Interviewer: The target is a DUF2147 domain-containing protein from Alphaproteobacteria.

Target sequence: MKCLGVLAAALMCLNAAWAAPAVSEPTATGLWEQVDDKTGQPESWFSIAEKDGVYTGTVVKMFQKPGDPPPESWRCTKCEGTEKNAPVLGLALIKGMKRNGLKYEDGTIMDPRNGNVWRALMQLSPDGKELEVRGYLRFEFAGRSQMWKRLPDTAMDPPKPAPPTKGQKK

Starting minibinder: SEEDKEEKKLEKKYNKDLYKRVDRLAEVGKKLGYTKKGLMKFYQDDLIKLGEENGELSVDLIKKQLKKMDKLIKKVEKQ

Computed backbone of the complex, before any changes:
């Protein structure tokens, strides 16, 4: 039984075939929702894109809270360089992330409210549906994490017109 | 680079120094309800606040907080 390798090997091969199929290699590319940790309400959406091995996250939607001006009017007054006074919508807030499997490292996250640049780590879940985003000041132990949830790739698409329906004209 | 190596050495040192004090506070403050998890969260948040208020998280700010933790440890030990 133990070293009757033919039967035990066949059973182990069958068990291996069932136990661990190769995981599809998801990446952080796509659309992501950031929510308020206290209320569970959406705060913003990010589009993460890859070019030449570098991942960049652009804010593509922000949710207005009561009493705030419209998000399209928000500007990064505390940003530096070419981003100073730029509209916050469309800014690349996550920059320079390098992928190592499910980990993303060596990049930054900028907070457009105060212009502070955080060092960044991201950890993608094995099924690709959740992204832990950690911003830290200088050292990893001085940081905060959030869990972002993947959105459908179509979340920013305009709704399609309904086709005309014969017999439903009234 | 030599700056990157020095920065990693500083990170390792102060991470160790922080955890050592958190462990000690959890030990001596057990009757006060101190836990490693709660203390670690509290001091991580405090370091972030200090960095945000000062525009950077300097080694001097970290050292100052470690000294405050040492004083608290001594105070709790006397109870």
């Amino acid at each position: 039984m133990k070293c009757l390798g033919v039967l035990a090997a066949a059973l182990m091969c069958l068990n291996a075939a069932w136990a661990a199929p190769a995981v599809s290699e998801p990446t952080a590319t796509g659309l992501w929702e950031q929510v308020d940790d206290k209320t569970g309400q959406p705060e913003s959406w990010f589009s993460i894109a890859e070019k030449d091995g570098v991942y960049t996250g652009t804010v593509v939607k922000m949710f207005q809270k009561p009493g705030d001006p419209p998000p399209e009017s928000w500007r990064c007054t505390k940003c530096e360089g070419t981003e100073k006074n730029a509209p916050v919508l469309g800014l690349a807030l996550i920059k320079g992330m390098k992928r190592n499997g499910l980990k993303y490292e060596d990049g930054t996250i900028m907070d457009p409210r105060n212009g502070n640049v955080w060092r960044a780590l991201m950890q993608l879940s094995p099924d690709g549906k959740e992204l832990e985003v950690r911003g830290y000041l200088r050292f990893e132990f001085a940081g905060r994490s959030q869990m972002w949830k993947r959105l459908p790739d179509t979340a920013m698409d305009p709704p399609k017109p309904a086709p005309p329906t014969k017999g439903q004209k009234k | 680079s030599e700056e990157d190596k020095e920065e990693k050495k500083l990170e390792k040192k102060y991470n160790k120094d922080l955890y050592k004090r958190v462990d000690r506070l959890a030990e001596v403050g057990k009757k006060l309800g101190y836990t490693k998890k709660g203390l670690m969260k509290f001091y991580q948040d405090d370091l972030i606040k200090l960095g945000e208020e000062n525009g950077e998280l300097s080694v001097d700010l970290i050292k100052k907080q470690l000294k405050k933790m040492d004083k608290l440890i001594k105070k709790v030990e006397k109870q």

Designer: Every structure and binding outcome here is a prediction, with no measurement behind it.

Interviewer: The first candidate is Q44→W + E52→D + I62→M. In the binder's second helix, Q44 hydrogen-bonds to the backbone of target F141 and E52 grazes target W118. In its third, I62 rests against target F139. Is this an improvement?

Designer: No, a large predicted regression, with no reliable binding pose. Tryptophan may be too bulky for a spot so near the target's backbone, though any of the three mutations could be responsible.

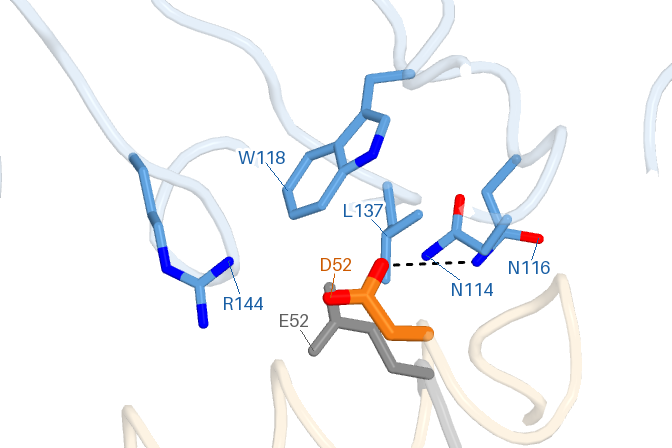
E52→D near target W118 and L137, with the old side chain gray, the new one orange and target residues blue. Each close-up shows one of several predicted models, with close polar atoms joined by dashes; the discussion ignores those that don't recur across predictions.

Interviewer: E7→R + L18→D changes the first helix, where E7 forms a salt bridge with target R138 and L18 touches target F141. Tighter, looser or the same?

Designer: Much looser in the model, with no convincing placement. Arginine would face another positive charge, and aspartate would put a charge against a greasy ring.

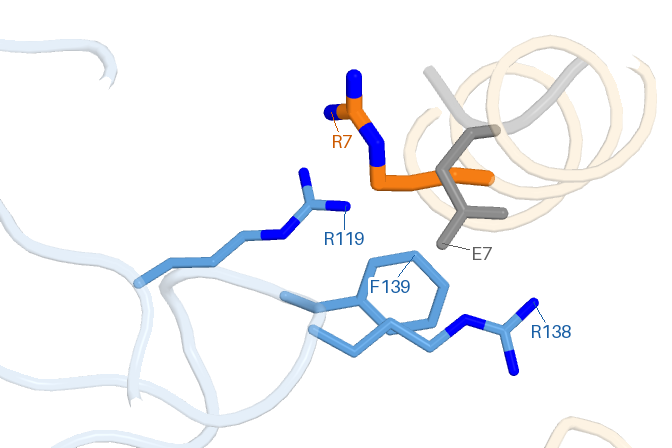
E7→R overlaid on the incumbent's pose, with target R119, R138 and F139.

Interviewer: Take E7→T + E11→R + L47→M. Besides E7's salt bridge, this affects E11, which contacts target F139, E140 and F141, and L47, which leans on F141. Does it hold on more tightly?

Designer: Seemingly not; its predicted grip loosens. M47 keeps the ring contact, but T7 only brushes target R138. R11 hydrogen-bonds to that residue's backbone while sitting near target R119. The lost bridge and added repulsion probably outweigh new hydrogen bonds from binder N15.

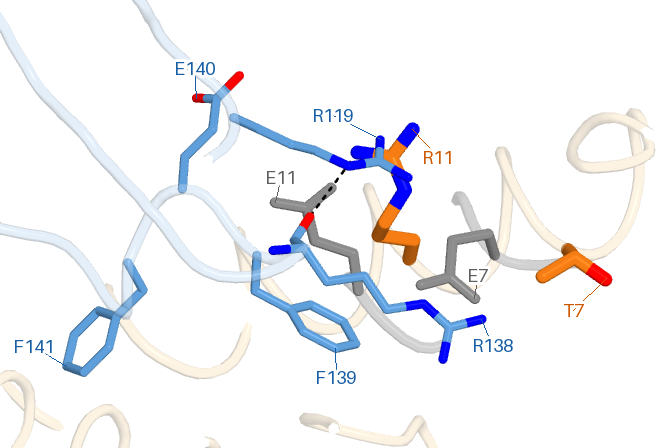
E11→R and E7→T beside target R119, R138 and F139.

Interviewer: How does binding shift with E7→R + L18→V + Q44→Y? That alters the bridge to target R138 and two contacts with target F141.

Designer: Sharply downward, the prediction says, leaving no dependable pose. Arginine at 7 and an aromatic at 44 are both suspects again, and valine may fall short of the ring.

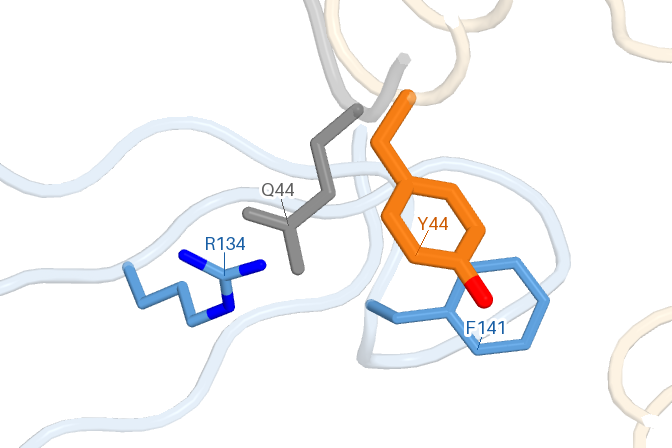
Q44→Y with target R134 and F141.

Interviewer: Could R24→Y + S58→T boost affinity? R24, in the first helix, has no lasting target contact, and S58, in a binder loop, skims target R138.

Designer: Yes, a boost is predicted, and this becomes the incumbent. Y24 still makes no lasting contact and T58 still only skims, so the contacts don't explain the gain.

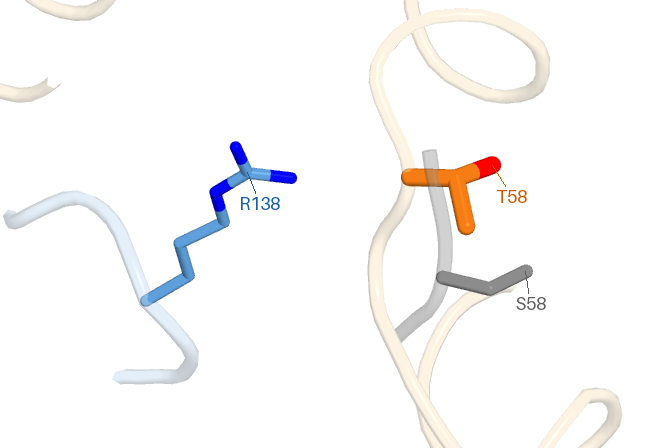
S58→T beside target R138.

Interviewer: Next is E7→A + I62→V, affecting the bridge to target R138 and a contact with target F139. Keep, cut or indifferent?

Designer: Keep; computed binding improves, and both mutations carry forward. A7 lets go of the target, while V62 stays against F139. Binder E11 now bridges to both target R119 and R138 and is no longer close to the negative target E140. That better charge pairing may more than repay the lost bridge.

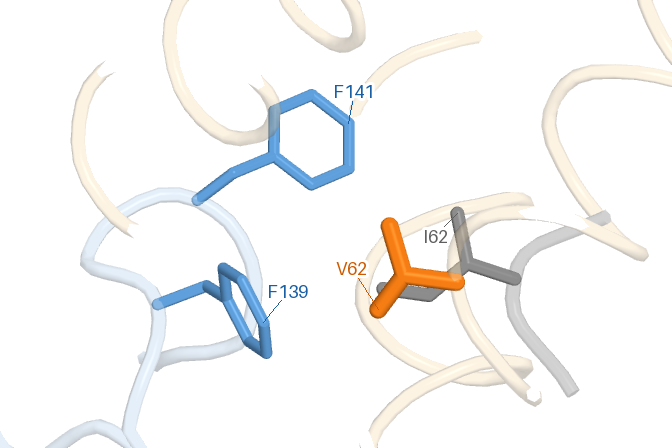
I62→V with target F139 and F141.

Interviewer: E11→K + T58→S replaces that doubly bridging glutamate and restores the loop serine near target R138. An improvement?

Designer: No, a severe regression in the model, with no trustworthy pose. Lysine would likely be repelled by both arginines.

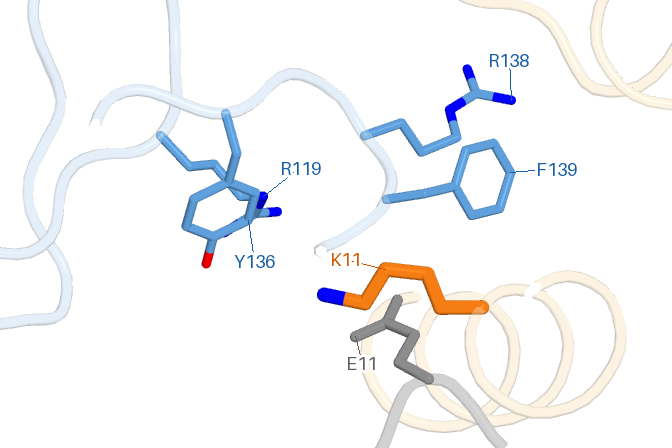
E11→K among target R119, R138 and F139.

Interviewer: What is the verdict on E11→W + T58→W, at the same bridging and lightly touching positions?

Designer: Predicted to be far looser, without a settled pose. Tryptophan cannot form salt bridges, and two large rings may crowd the target's loop.

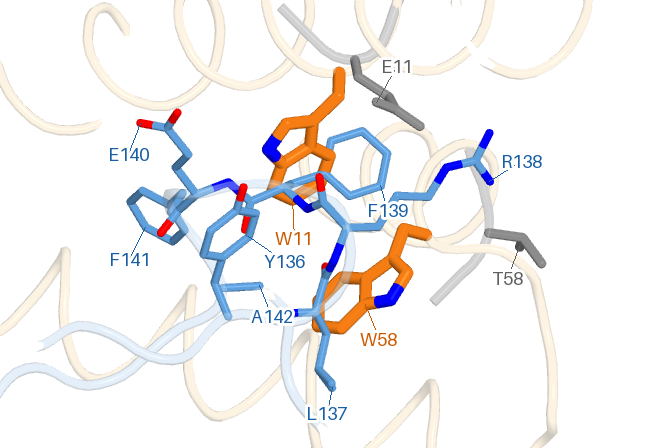
E11→W and T58→W overlaid on the incumbent's pose, along target Y136 to A142.

Interviewer: E11→Q + E52→T changes the bridging residue and one that grazes target N116 and W118. Is the hold tighter?

Designer: Seemingly not; the modelled grip loosens greatly and the placement becomes uncertain. Glutamine has nearly glutamate's shape, which suggests the charge matters, although T52 could contribute.

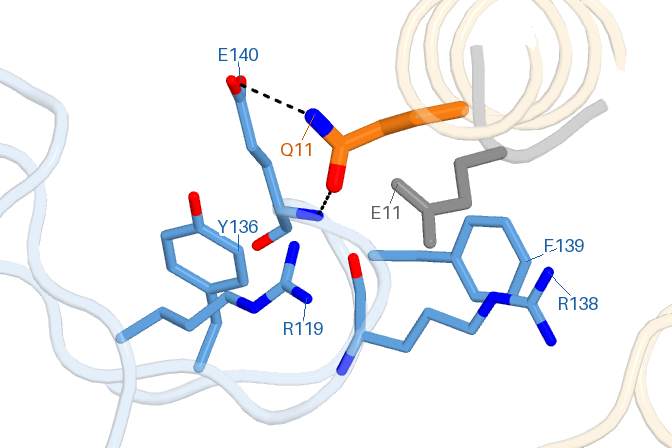
E11→Q with target R119, R138 and E140.

Interviewer: In the third helix, V59 lightly touches target R138 and F139, and V62 rests on F139. Does V59→A + V62→I shift binding?

Designer: Downward, by the prediction. Both new residues keep the same partners, so the contacts offer no clear reason.

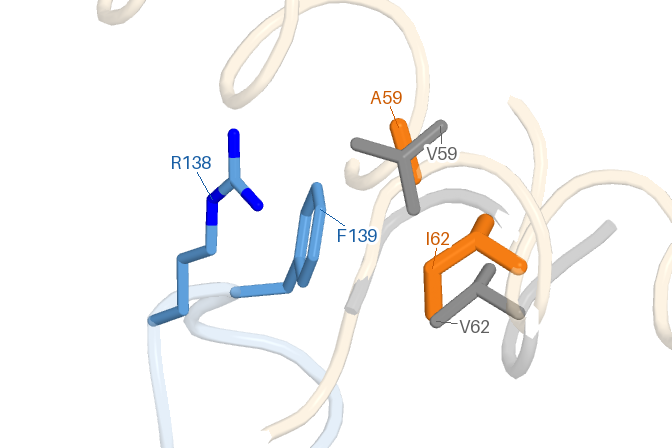
V59→A and V62→I beside target R138 and F139.

Interviewer: Consider N15→D + M40→E + Q44→S. In the incumbent, N15 hydrogen-bonds to the backbone of target E140 and F141. M40 and Q44 both touch F141, and Q44 also bonds to its backbone. Could this raise affinity?

Designer: Yes, predicted binding rises, giving a new incumbent. D15 keeps both hydrogen bonds and adds contact with target F139, despite the like charge of E140 nearby. E40 hardly reaches the ring. S44 bonds to the backbone of both target F141 and G143, and binder L57 regains a backbone bond to target R138. A small serine may let the target's loop settle closer, but no mutation can be credited alone.

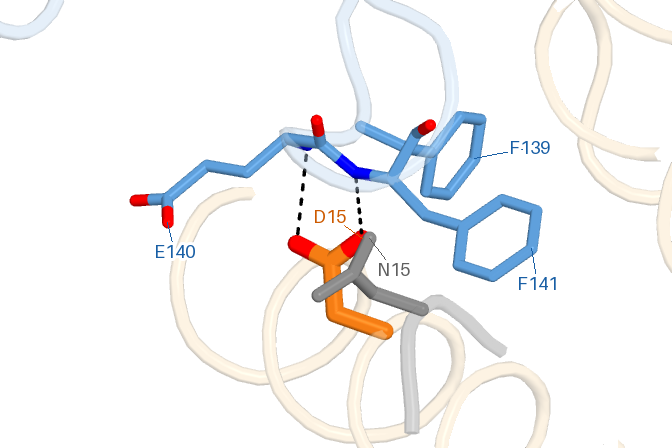
N15→D against target F139, E140 and F141.

Interviewer: Your call on E11→D + Y43→R + L47→A? E11 bridges the target's arginines, Y43 and L47 flank target F141, and L47 also meets target A142.

Designer: Cut; expected binding worsens greatly, and no firm pose emerges. Aspartate keeps the charge but may lack the reach, while the other two mutations probably strip hydrophobic cover from F141.

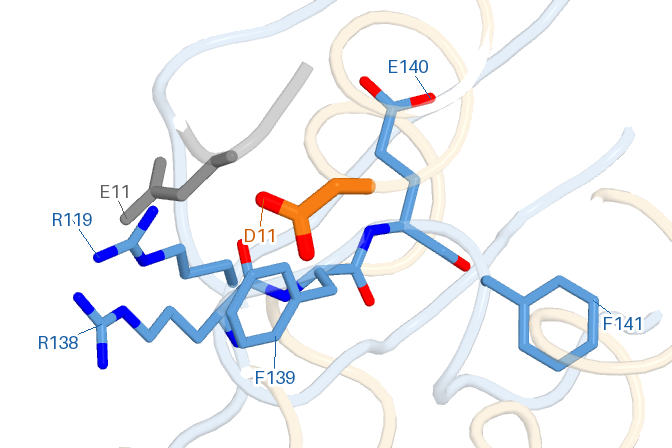
E11→D overlaid on the incumbent's pose, with target R119 and R138.

Interviewer: Is D15→N + G51→Y + V59→F an improvement? D15 bonds to the target's backbone, G51 has no stable contact, and V59 brushes target R138 and F139.

Designer: No, a steep predicted regression, with no credible pose. Earlier incumbents had asparagine at 15, so crowding by the two new rings seems the likelier cause.

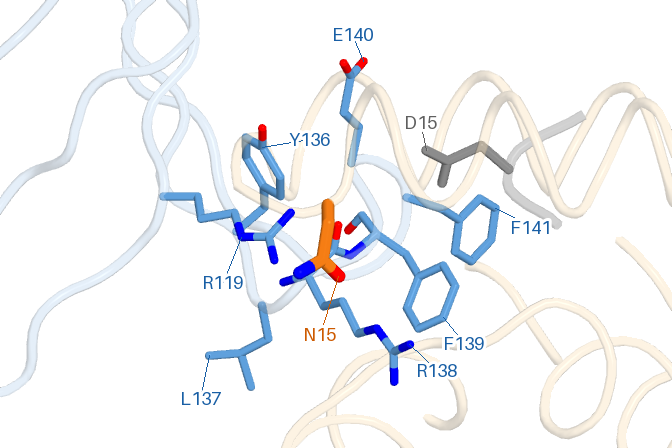
D15→N overlaid on the incumbent's pose, near target F139, E140 and F141.

Interviewer: S44→Y + I48→W replaces the serine bonded to target F141 and G143, and the isoleucine lying across target W118, A142, G143 and R144. Tighter or looser?

Designer: Far looser as computed, with no reliable placement. Both sites sit close against the target and may have no room for large rings.

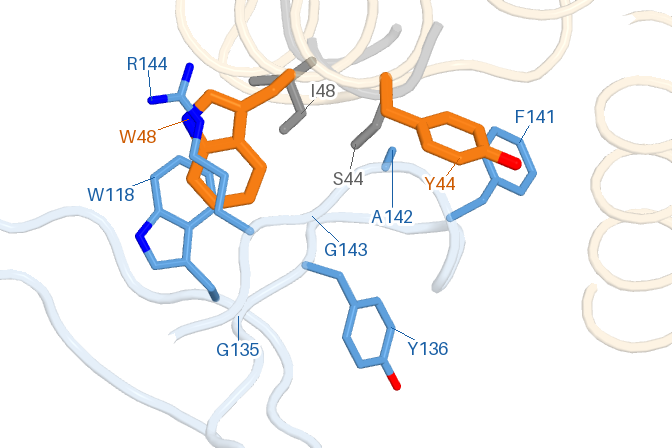
I48→W and S44→Y near target W118, F141, G143 and R144.

Interviewer: And E11→L + I48→K, changing the bridging glutamate and that same isoleucine? Does it grip harder?

Designer: Seemingly not; the predicted grip is far weaker and the pose unresolved. Leucine cannot pair with the arginines, and lysine would bring a positive charge near target R144.

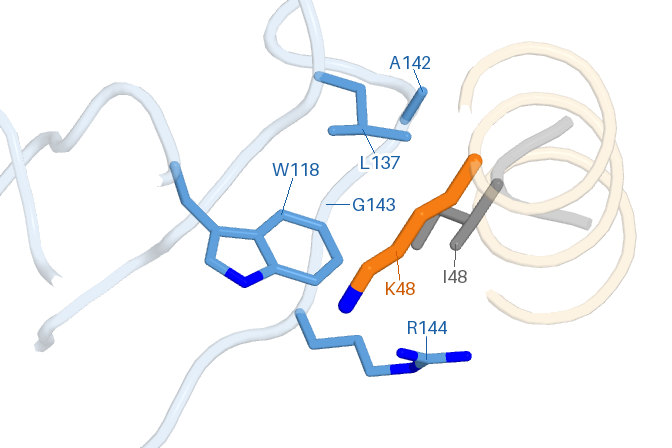
I48→K overlaid on the incumbent's pose, with target W118, A142 and R144.

Interviewer: Which design comes out best?

Designer: The one carrying E7→A + N15→D + R24→Y + M40→E + Q44→S + S58→T + I62→V. It is predicted to bind far better than the start, with a confidently modelled interface.

Final sequence: SEEDKEAKKLEKKYDKDLYKRVDYLAEVGKKLGYTKKGLEKFYSDDLIKLGEENGELTVDLVKKQLKKMDKLIKKVEKQ

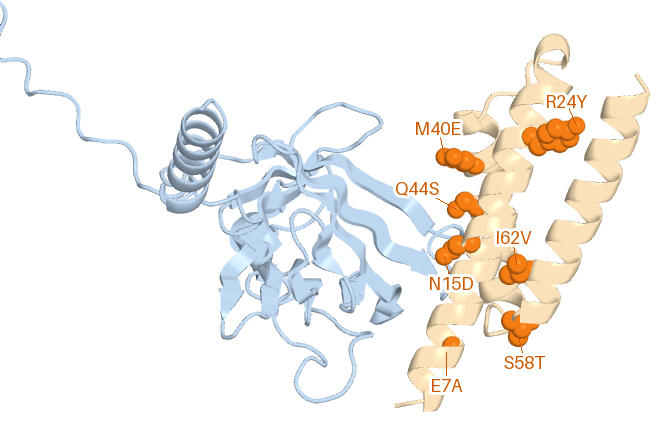
The final complex, target pale blue and binder pale orange, with side chains that differ from the start as orange spheres.

Interviewer: What does this target want from a binder?

Designer: The predictions favor hydrophobic cover for its two loop phenylalanines. Binder L18, Y19, V22, Y43 and L47 surround target F141, while binder Y14, L57 and V62 meet target F139. Beside them, a medium-sized hydrophobe, I48, lies against target W118.

They also favor small polar side chains, D15 and S44, that hydrogen-bond to the target's backbone, and complementary charges around the edge. Binder E11 pairs with target R119 and R138, binder D45 with target R144, and binder K8 with target D106.

Every candidate replacing E11 fares worse in the model, as does every one with an aromatic at 44, a replacement for I48 or a new positive charge facing the target's arginines. Those are the changes to avoid, though each comes alongside other mutations, so the individual blame is inferred.